Researcher: The target is a 3-dehydroquinate synthase C-terminal domain-containing protein from the Parcubacteria group. Its sequence is: MGSLSSEQVVDGLGEILKAGLIKDPSILSLLKKEKISTLIKSKHLESLIKKAIQVKAYYIDQDFKDTGVRQILNFGHTIGHALELKYKISHGRAVLIGMLQELKLAETLGKTLPIIRRDLISLIENLGIKIDRKLTPDVKTLLHDKKLAGKYIALPIIMRPGKAKLLKLNFKEVVKALKTLRL

The starting design is a 73-residue minibinder: MSLFSSDSEESRISSLISAMEALMSQATTPEDIKAFLLSHPDFREALLKDPEWKSVLRRLFGDDFDSSSDDDD

Folding the sequences together gives this model.
């Protein structure tokens, strides 16, 4: 049985921050004044885990009424999975970087405001988490099994902190934006 | 010493983080969330005391808890 390490908390924060961006902005408010070191010792970590699970439960519940809406839970995981495979970084770190790159992608496509990505970078840095902003996904990995007869791809887009929507986006425009992606 | 938490509390939080990551990173059904909560009873009890959470759980799982105790309710 291992003690709770800062790296384990970082791994969990990927999913926690995702939950904050897609649905529950109180997660982001709680994290704004934290460091990894203080978070390990605080009661806030269990509360954050509770909130993240609630966000997951919310979208699964909503999916019964609006089939497909649970795809919002994939925010950060499309690019994150490709980064995880390519660089063999932890899942949570891959999701953190994946969210930043998916925000930049949406920004490049004119679908989200740049301030959202800049604020997330500031929050991650204030927590004391170092991320490698030079990592690039393998575009072929991202596009595997994404060939579409309808010429569109559905992506989770952050409209504002705590509010996400699935948008159908032109596949070729997404590919072009991916090839110019830079944090 | 950089840590001042008890070993049992850190072990509980470490297990909870690992389980949360597994739950959040997979395609899930309401049954997967139910299984998670059943395997973490202290966490489940804390969530059930929150009225907003109790409402979410009731929508997802129905009265599984209450149906097994309907004669008492």
């Amino acid at each position: 049985m291992g003690s709770l390490s800062s790296e384990q908390v970082v791994d969990g924060l990927g999913e926690i921050l995702k939950a904050g961006l897609i649905k529950d902005p109180s997660i982001l408010s709680l994290l704004k004044k934290e460091k990894i070191s203080t978070l390990i010792k605080s009661k806030h970590l269990e509360s954050l885990i509770k909130k993240a699970i609630q966000v997951k439960a919310y979208y699964i519940d909503q999916d019964f009424k609006d089939t497909g809406v649970r795809q919002i839970l994939n925010f950060g995981h499309t690019i994150g999975h490709a980064l995880e495979l390519k660089y063999k970084i932890s899942h949570g770190r891959a999701v953190l970087i994946g969210m930043l790159q998916e925000l930049k992608l949406a920004e490049t496509l004119g679908k989200t405001l740049p301030i959202i990505r800049r604020d997330l970078i500031s929050l991650i840095e204030n927590l004391g988490i170092k991320i490698d902003r030079k990592l690039t996904p393998d575009v072929k990995t991202l596009l595997h099994d994404k060939k579409l007869a309808g010429k569109y791809i559905a992506l989770p887009i952050i409209m504002r902190p705590g509010k996400a929507k699935l948008l159908k986006l032109n596949f070729k425009e997404v590919v072009k934006a991916l090839k110019t992606l830079r944090l | 010493m950089s840590l001042f938490s008890s070993d049992s509390e850190e072990s509980r939080i470490s297990s909870l983080i690992s389980a949360m990551e597994a739950l959040m990173s997979q395609a899930t059904t309401p049954e997967d969330i139910k299984a998670f909560l059943l395997s973490h009873p202290d966490f489940r009890e804390a969530l059930l005391k929150d009225p907003e959470w109790k409402s979410v759980l009731r929508r997802l799982f129905g009265d599984d808890f209450d149906s097994s105790s309907d004669d008492d309710d």

Where does it sit?

Modeller: On a mostly helical surface, where target Leu4, Ile49, Ile53 and Ile60 lie among charged residues such as Asp11, Glu46, Lys56 and Asp61. All structures and outcomes here are computed predictions, not laboratory measurements. Each variant is compared with the baseline, the best binder so far.

Researcher: Evaluate valine in place of the binder's Ile17, isoleucine in place of Met24 and glutamate in place of Arg59.

Modeller: Predicted affinity decreases sharply. In the baseline, Ile17 touches target Gln8, Met24 lies against target Glu15, Ala52 and Lys56, and Arg59 forms a salt bridge with target Asp61. Glutamate could repel that aspartate, but the variant cannot be placed reliably, so the cause is uncertain.

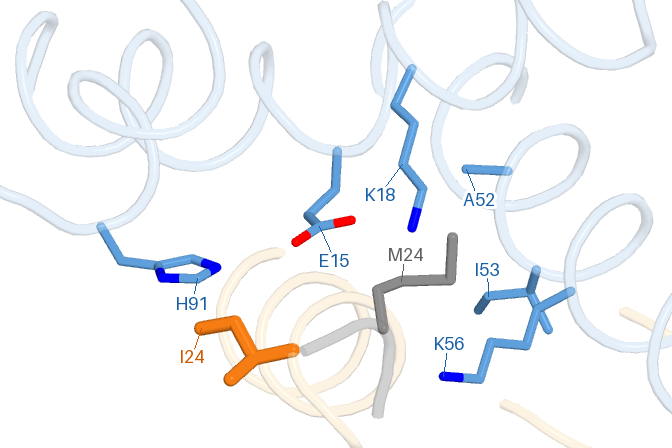
Isoleucine (new, orange) in place of Met24 (old, gray), overlaid on the baseline pose near target Glu15, Ala52 and Lys56 (blue). These views use one predicted model apiece and draw its polar contacts as dashes; the text follows the consensus of the predictions, so the two can differ.

Researcher: With asparagine in place of Glu21 and tyrosine in place of Ala27, should we expect improvement?

Modeller: No, expect no meaningful change. Asparagine replaces a like-charge encounter with target Asp11 with hydrogen bonds, and Tyr27's backbone bonds to target Lys56. Binder Thr28 loses its hold on that lysine, perhaps cancelling the gains.

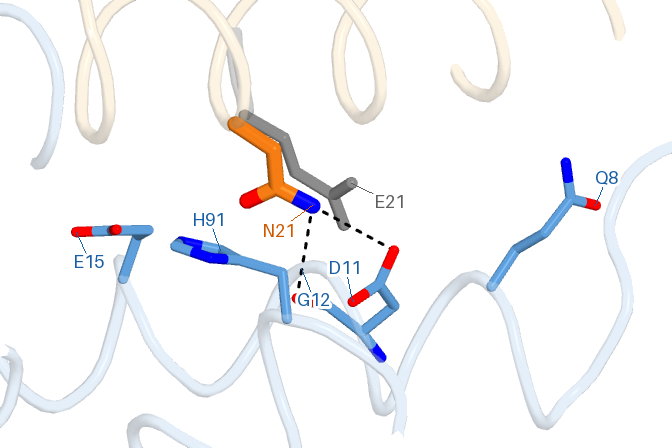
Asparagine in place of Glu21, near target Asp11 and Gly12.

Researcher: Might tryptophan in place of both Glu10 and Glu21, with tyrosine in place of Pro30, weaken binding?

Modeller: Yes, much poorer binding is expected. The original residues touch target Leu4, Asp11 and Ile60, respectively. Bulky aromatic rings may crowd the interface, though no dependable arrangement emerges to confirm it.

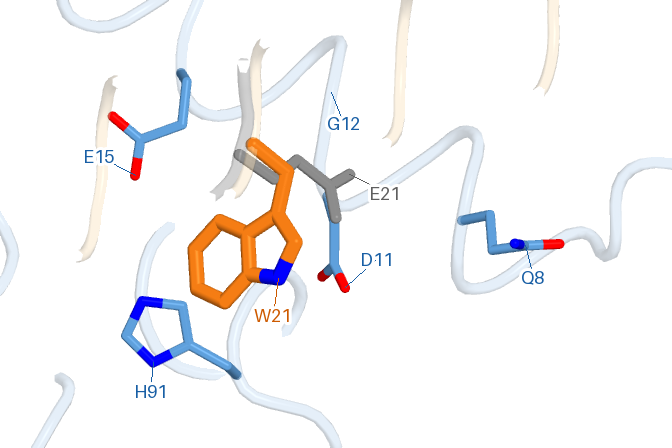
Tryptophan in place of Glu21, near target Asp11, Gly12 and Glu15.

Researcher: Which direction does binding move with glutamine in place of Ser14 and threonine in place of Leu47?

Modeller: It is predicted to stay flat. Position 14 trades hydrogen bonds to target Gln8 for packing against target Leu4. Position 47 lets go of target Lys50, while binder Val56 meets target Ala57. These exchanges may balance.

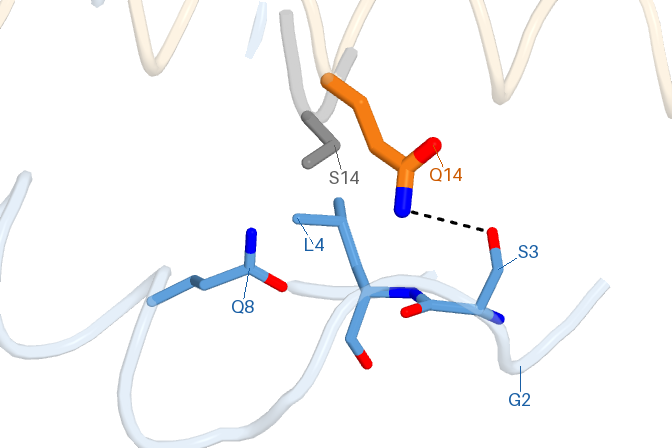
Glutamine in place of Ser14, near target Leu4 and Gln8.

Researcher: Characterise the outcome of phenylalanine in place of Gln26 and aspartate in place of Ala27.

Modeller: Impaired binding is predicted. Gln26's backbone originally hydrogen-bonds to target Lys56, while Ala27 has no lasting contact. The edits may disturb the end of the binder's first helix, but the variant's placement is too uncertain to tell.

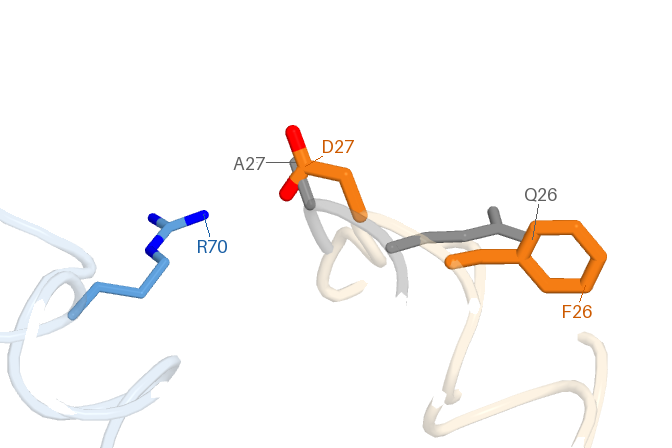
Phenylalanine in place of Gln26 and aspartate in place of Ala27, with target Arg70.

Researcher: Evaluate aspartate in place of Glu21 and methionine in place of Arg59.

Modeller: There is no discernible effect on predicted affinity. The shorter Asp21 only grazes target Asp11 and Gly12. Met59 gives up the salt bridge with target Asp61 but still rests against it, suggesting that this charge pair is dispensable.

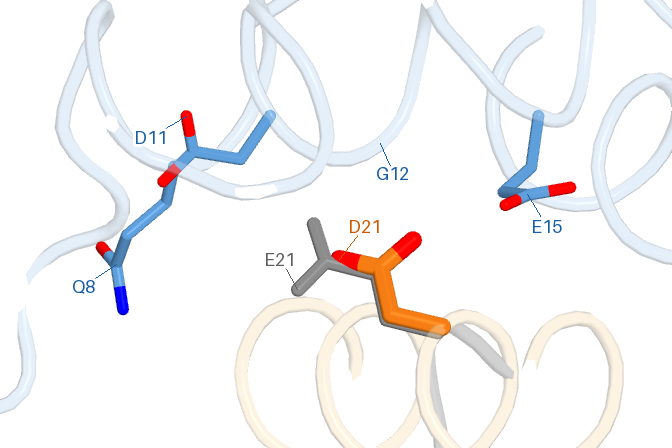
Aspartate in place of Glu21, near target Asp11, Gly12 and Glu15.

Researcher: If we introduce valine in place of Leu3, tyrosine in place of Asp50 and glutamine in place of Trp53, should the binder improve?

Modeller: No, expect a decline. Positions 3 and 50 make little or no contact either way. Gln53 keeps tryptophan's contact with target Gln54 but loses target Ala57, and binder Arg59 stops packing against target Asp61. Reduced nonpolar surface at binder position 53 is a plausible cause.

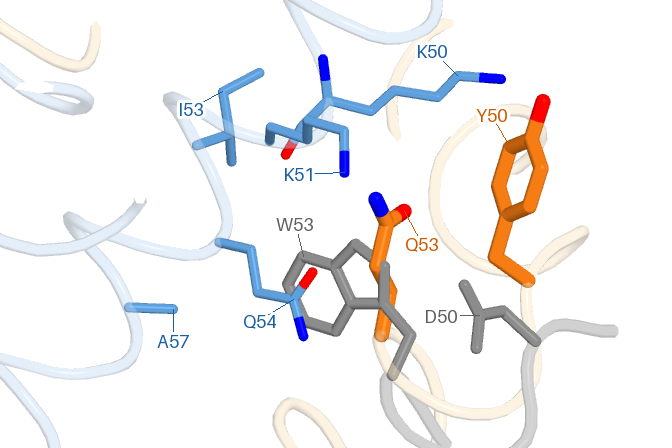
Glutamine in place of Trp53 and tyrosine in place of Asp50, near target Lys50, Gln54 and Ala57.

Researcher: Might the variant with arginine in place of Leu16 and glutamate in place of Phe43 bind more poorly?

Modeller: Yes, poorer binding is expected. Arg16 gains a salt bridge with target Glu46 but leaves target Ile49. Glu43 loses phenylalanine's contacts with target Lys50 and Ile53, and binder Met20 also leaves that isoleucine. The charge pair apparently cannot repay the lost hydrophobic packing.

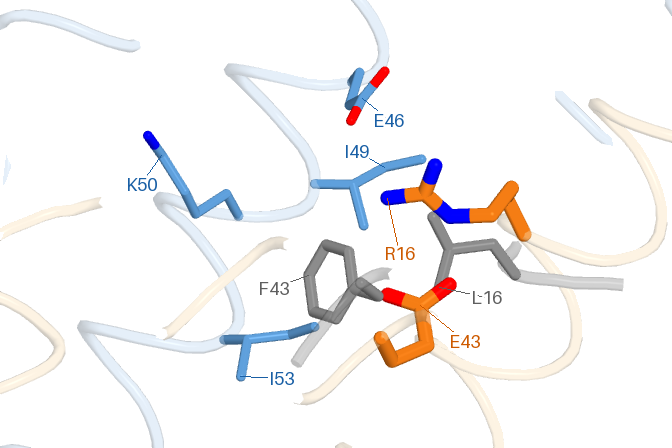
Arginine in place of Leu16 and glutamate in place of Phe43, near target Glu46, Ile49 and Ile53.

Researcher: Which way does binding move with valine in place of both Ile13 and Met24, and histidine in place of Leu60?

Modeller: Steeply downward, in the prediction. Ile13 normally meets target Leu4, and Leu60 meets target Ala57 and Asp61. Valine lacks Met24's reach toward target Ala52 and, being branched near the backbone like isoleucine, suits helices less well. Without a trustworthy modelled complex, that explanation stays tentative.

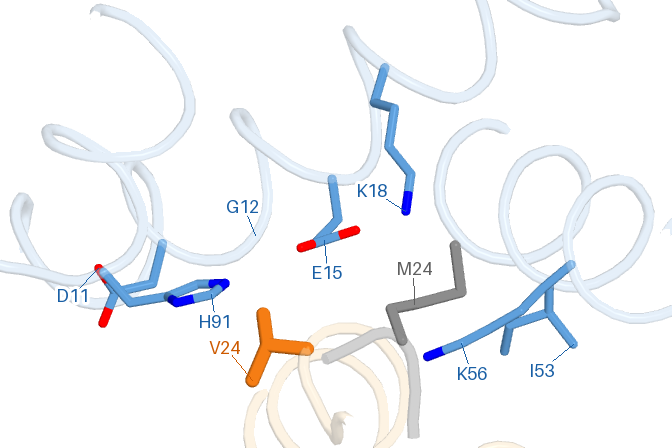
Valine in place of Met24, near target Glu15, Ile53 and Lys56.

Researcher: Characterise the outcome of phenylalanine in place of Glu10 and alanine in place of Leu23.

Modeller: Severely impaired binding is predicted. In the baseline, Glu10 touches target Leu4 and Leu23 covers target Ile53. Alanine may be too small to cover it, but the variant has no clear placement, and either edit could be responsible.

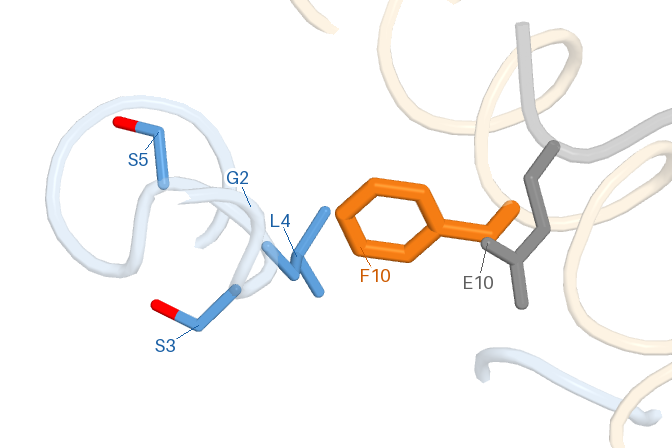
Phenylalanine in place of Glu10, near target Ser3 and Leu4.

Researcher: Evaluate serine in place of Leu23, lysine in place of Gln26 and histidine in place of Arg59.

Modeller: Predicted affinity decreases greatly. The original residues engage target Ile53, Lys56 and Asp61, and the new contacts cannot be assigned with confidence. Small, polar serine would be a poor partner for the isoleucine, although its effect is not isolated.

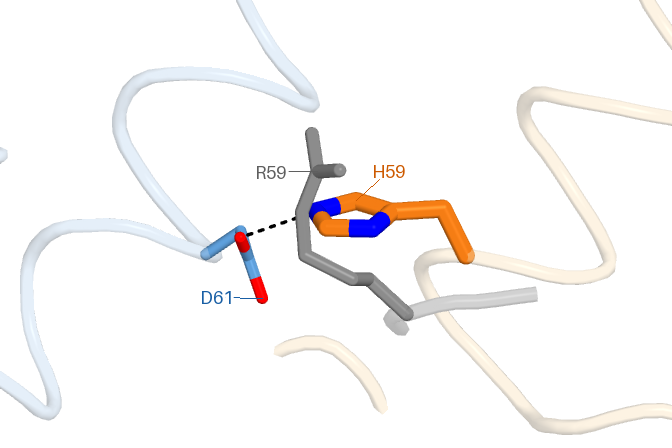
Histidine in place of Arg59, near target Asp61.

Researcher: With asparagine in place of Leu3 and arginine in place of Leu23, should we expect improvement?

Modeller: No, expect weaker binding. Position 3 stays off the interface, while Arg23 loses leucine's packing against target Ile53 and its backbone bond to target Lys56. Binder Leu16, Met20 and Met24 also shed contacts. Together with the alanine and serine variants, this suggests position 23 needs a sizeable hydrophobic side chain.

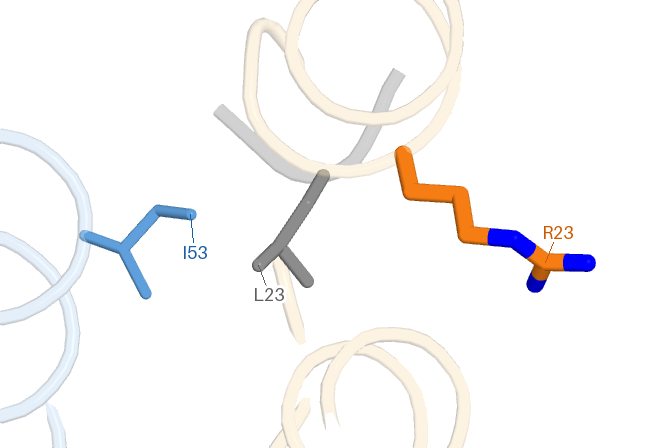
Arginine in place of Leu23, with target Ile53.

Researcher: Might leucine in place of Glu10, alanine in place of Ser11 and asparagine in place of Ser25 weaken binding?

Modeller: No, predicted binding is similar. Leu10 only brushes target Leu4, and position 11 remains out of contact. Asn25 adds a hydrogen bond to target His91, possibly offset by the one binder Thr28 loses to target Lys56.

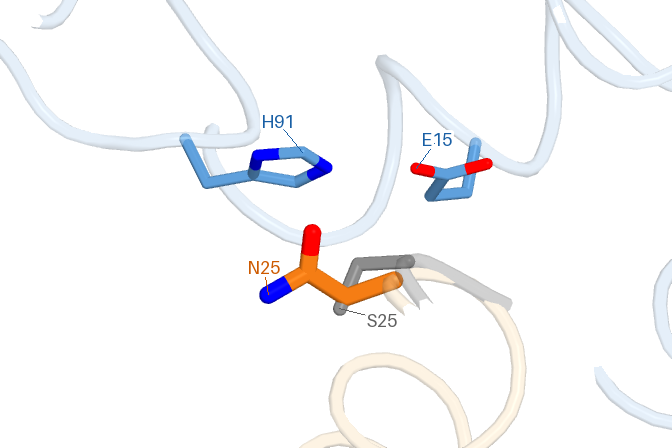
Asparagine in place of Ser25, near target Glu15 and His91.

Researcher: Which direction does binding move with tryptophan in place of Phe4 and leucine in place of Ser18?

Modeller: Nowhere, as modelled. Binder position 4 makes no stable contact either way. Leu18 reaches target Leu4, and binder Ile17 gains target Leu45 and Ile49, but binder Ser14 loses a hydrogen bond to target Gln8. The added packing brings no apparent net benefit.

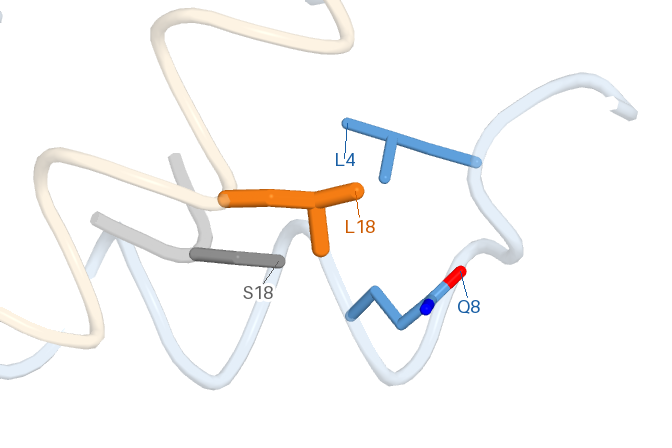
Leucine in place of Ser18, near target Leu4 and Gln8.

Researcher: Characterise the outcome of aspartate in place of Thr28 and methionine in place of both Ile33 and Trp53.

Modeller: Greatly improved binding is predicted, and this variant replaces the starting design as the baseline. Where tryptophan touches target Gln54 and Ala57, Met53 lies against target Lys50, Ile53 and Gln54. Binder Leu47 also reaches that isoleucine, though binder Phe36 leaves it. Met33 keeps target Ala57 but loses target Ile60. Asp28 retains the backbone bond to target Arg70 and releases target Lys56, which now bonds to binder Ala27's backbone.

Methionine, flexible yet nonpolar, may fit this target helix better than rigid tryptophan or polar glutamine. Still, the edits come together, so none earns the credit alone.

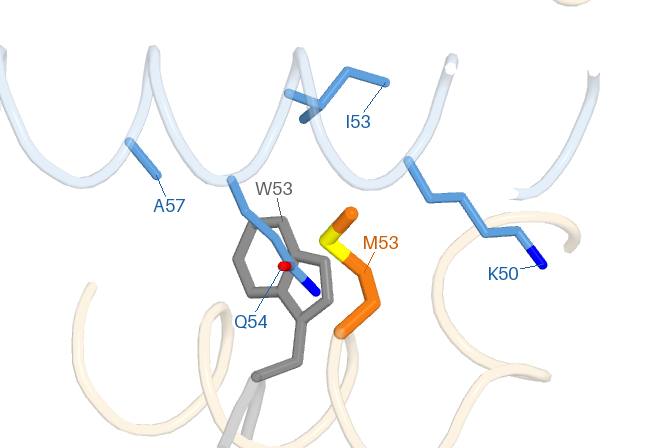
Methionine in place of Trp53, near target Lys50, Ile53 and Gln54.

Researcher: On that baseline, evaluate asparagine in place of Leu16, histidine in place of Met24 and tyrosine in place of Ala27.

Modeller: Predicted affinity decreases. His24 abandons methionine's contacts with target Glu15, Ala52, Ile53 and Lys56 for target Asp11 and His91. The binder shifts, and its Glu10 and Ile13 leave target Leu4. Asn16 hydrogen-bonds to target Glu46 and Tyr27 leans on target Lys56, apparently without making up the loss.

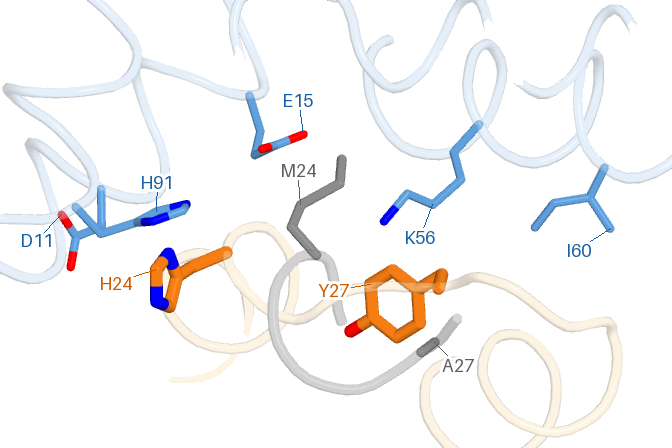
Histidine in place of Met24 and tyrosine in place of Ala27, near target Asp11, Lys56 and His91, with the old binder overlaid on the new pose.

Researcher: If we introduce leucine in place of Pro30 and aspartate in place of Glu52, should the binder improve?

Modeller: No, expect much the same binding, so the baseline stays. Leu30 keeps target Ile60 and adds target Asp61, while position 52 still only skims target Gln54. Binder Leu60 loses target Ala57, which may offset the gain.

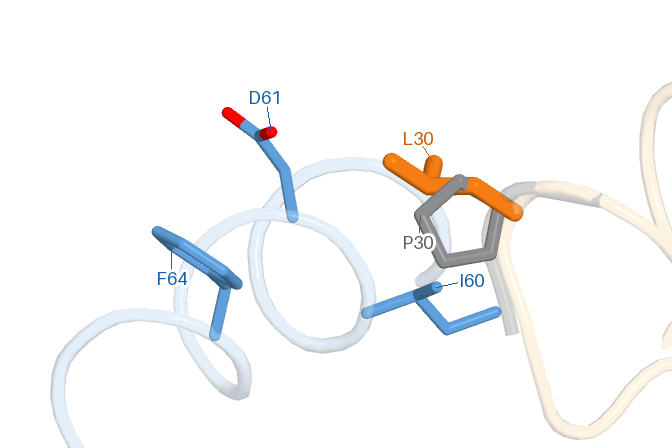
Leucine in place of Pro30, near target Ile60 and Asp61.

Researcher: Might the variant with phenylalanine in place of Leu57 and methionine in place of Leu60 bind more poorly?

Modeller: No, it is predicted to bind better, and both edits are kept. Met60 retains leucine's contacts with target Ala57 and Asp61 and extends to target Ile60. Binder Met33 gains target Lys56, and binder Leu47 gains target Lys50. Methionine's reach may help, but Phe57, although off the interface like its predecessor, could contribute through the binder's own packing.

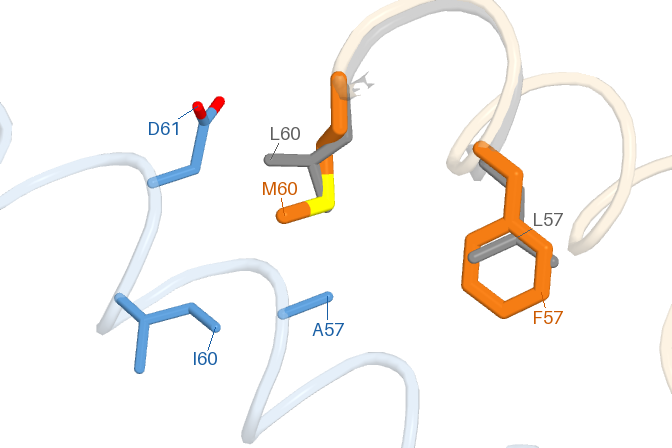
Methionine in place of Leu60 and phenylalanine in place of Leu57, with target Ala57, Ile60 and Asp61.

Researcher: Which design is best overall?

Modeller: That variant, which is predicted to bind far better than the start. It carries Asp28, Met33, Met53, Phe57 and Met60: MSLFSSDSEESRISSLISAMEALMSQADTPEDMKAFLLSHPDFREALLKDPEMKSVFRRMFGDDFDSSSDDDD

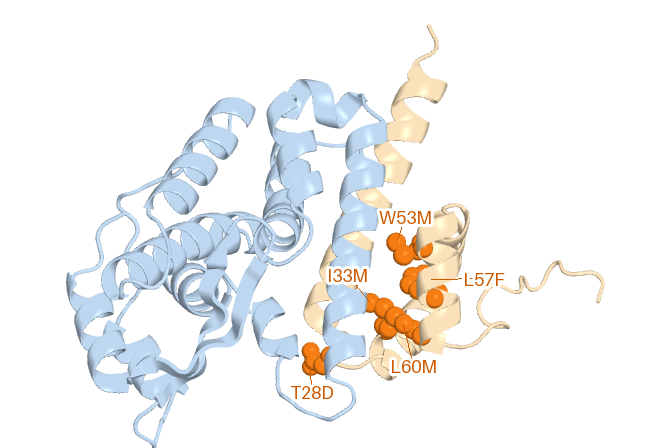
The final complex, with the target pale blue, the binder pale orange and side chains that differ from the start as orange spheres.

Researcher: What does this target want from a binder?

Modeller: The predictions favor nonpolar coverage of the target helix bearing Ile49, Ile53, Ala57 and Ile60. Binder Met20, Leu23, Met24, Phe43, Leu47 and Met53 surround target Ile53, while binder Pro30, Met33 and Met60 cover target Ile60. Flexible methionines at binder positions 33, 53 and 60 accompany the gains, though none is tested alone.

Elsewhere, binder Ile13 and Ile17 supply hydrophobic contacts near the target's N-terminus. Polar links come from binder Ser14 and Ser18 to target Gln8, binder Arg12 to target Glu46, and the binder backbone at positions 24, 27 and 28 to target Lys56 or Arg70.

The predictions argue against small or charged residues at binder position 23 and, more tentatively, against replacing Met24, putting polar residues at 43 or 53, or adding large aromatics at 10 and 21. They favor preserving the central hydrophobic packing over trading it for a salt bridge or hydrogen bond at the edge.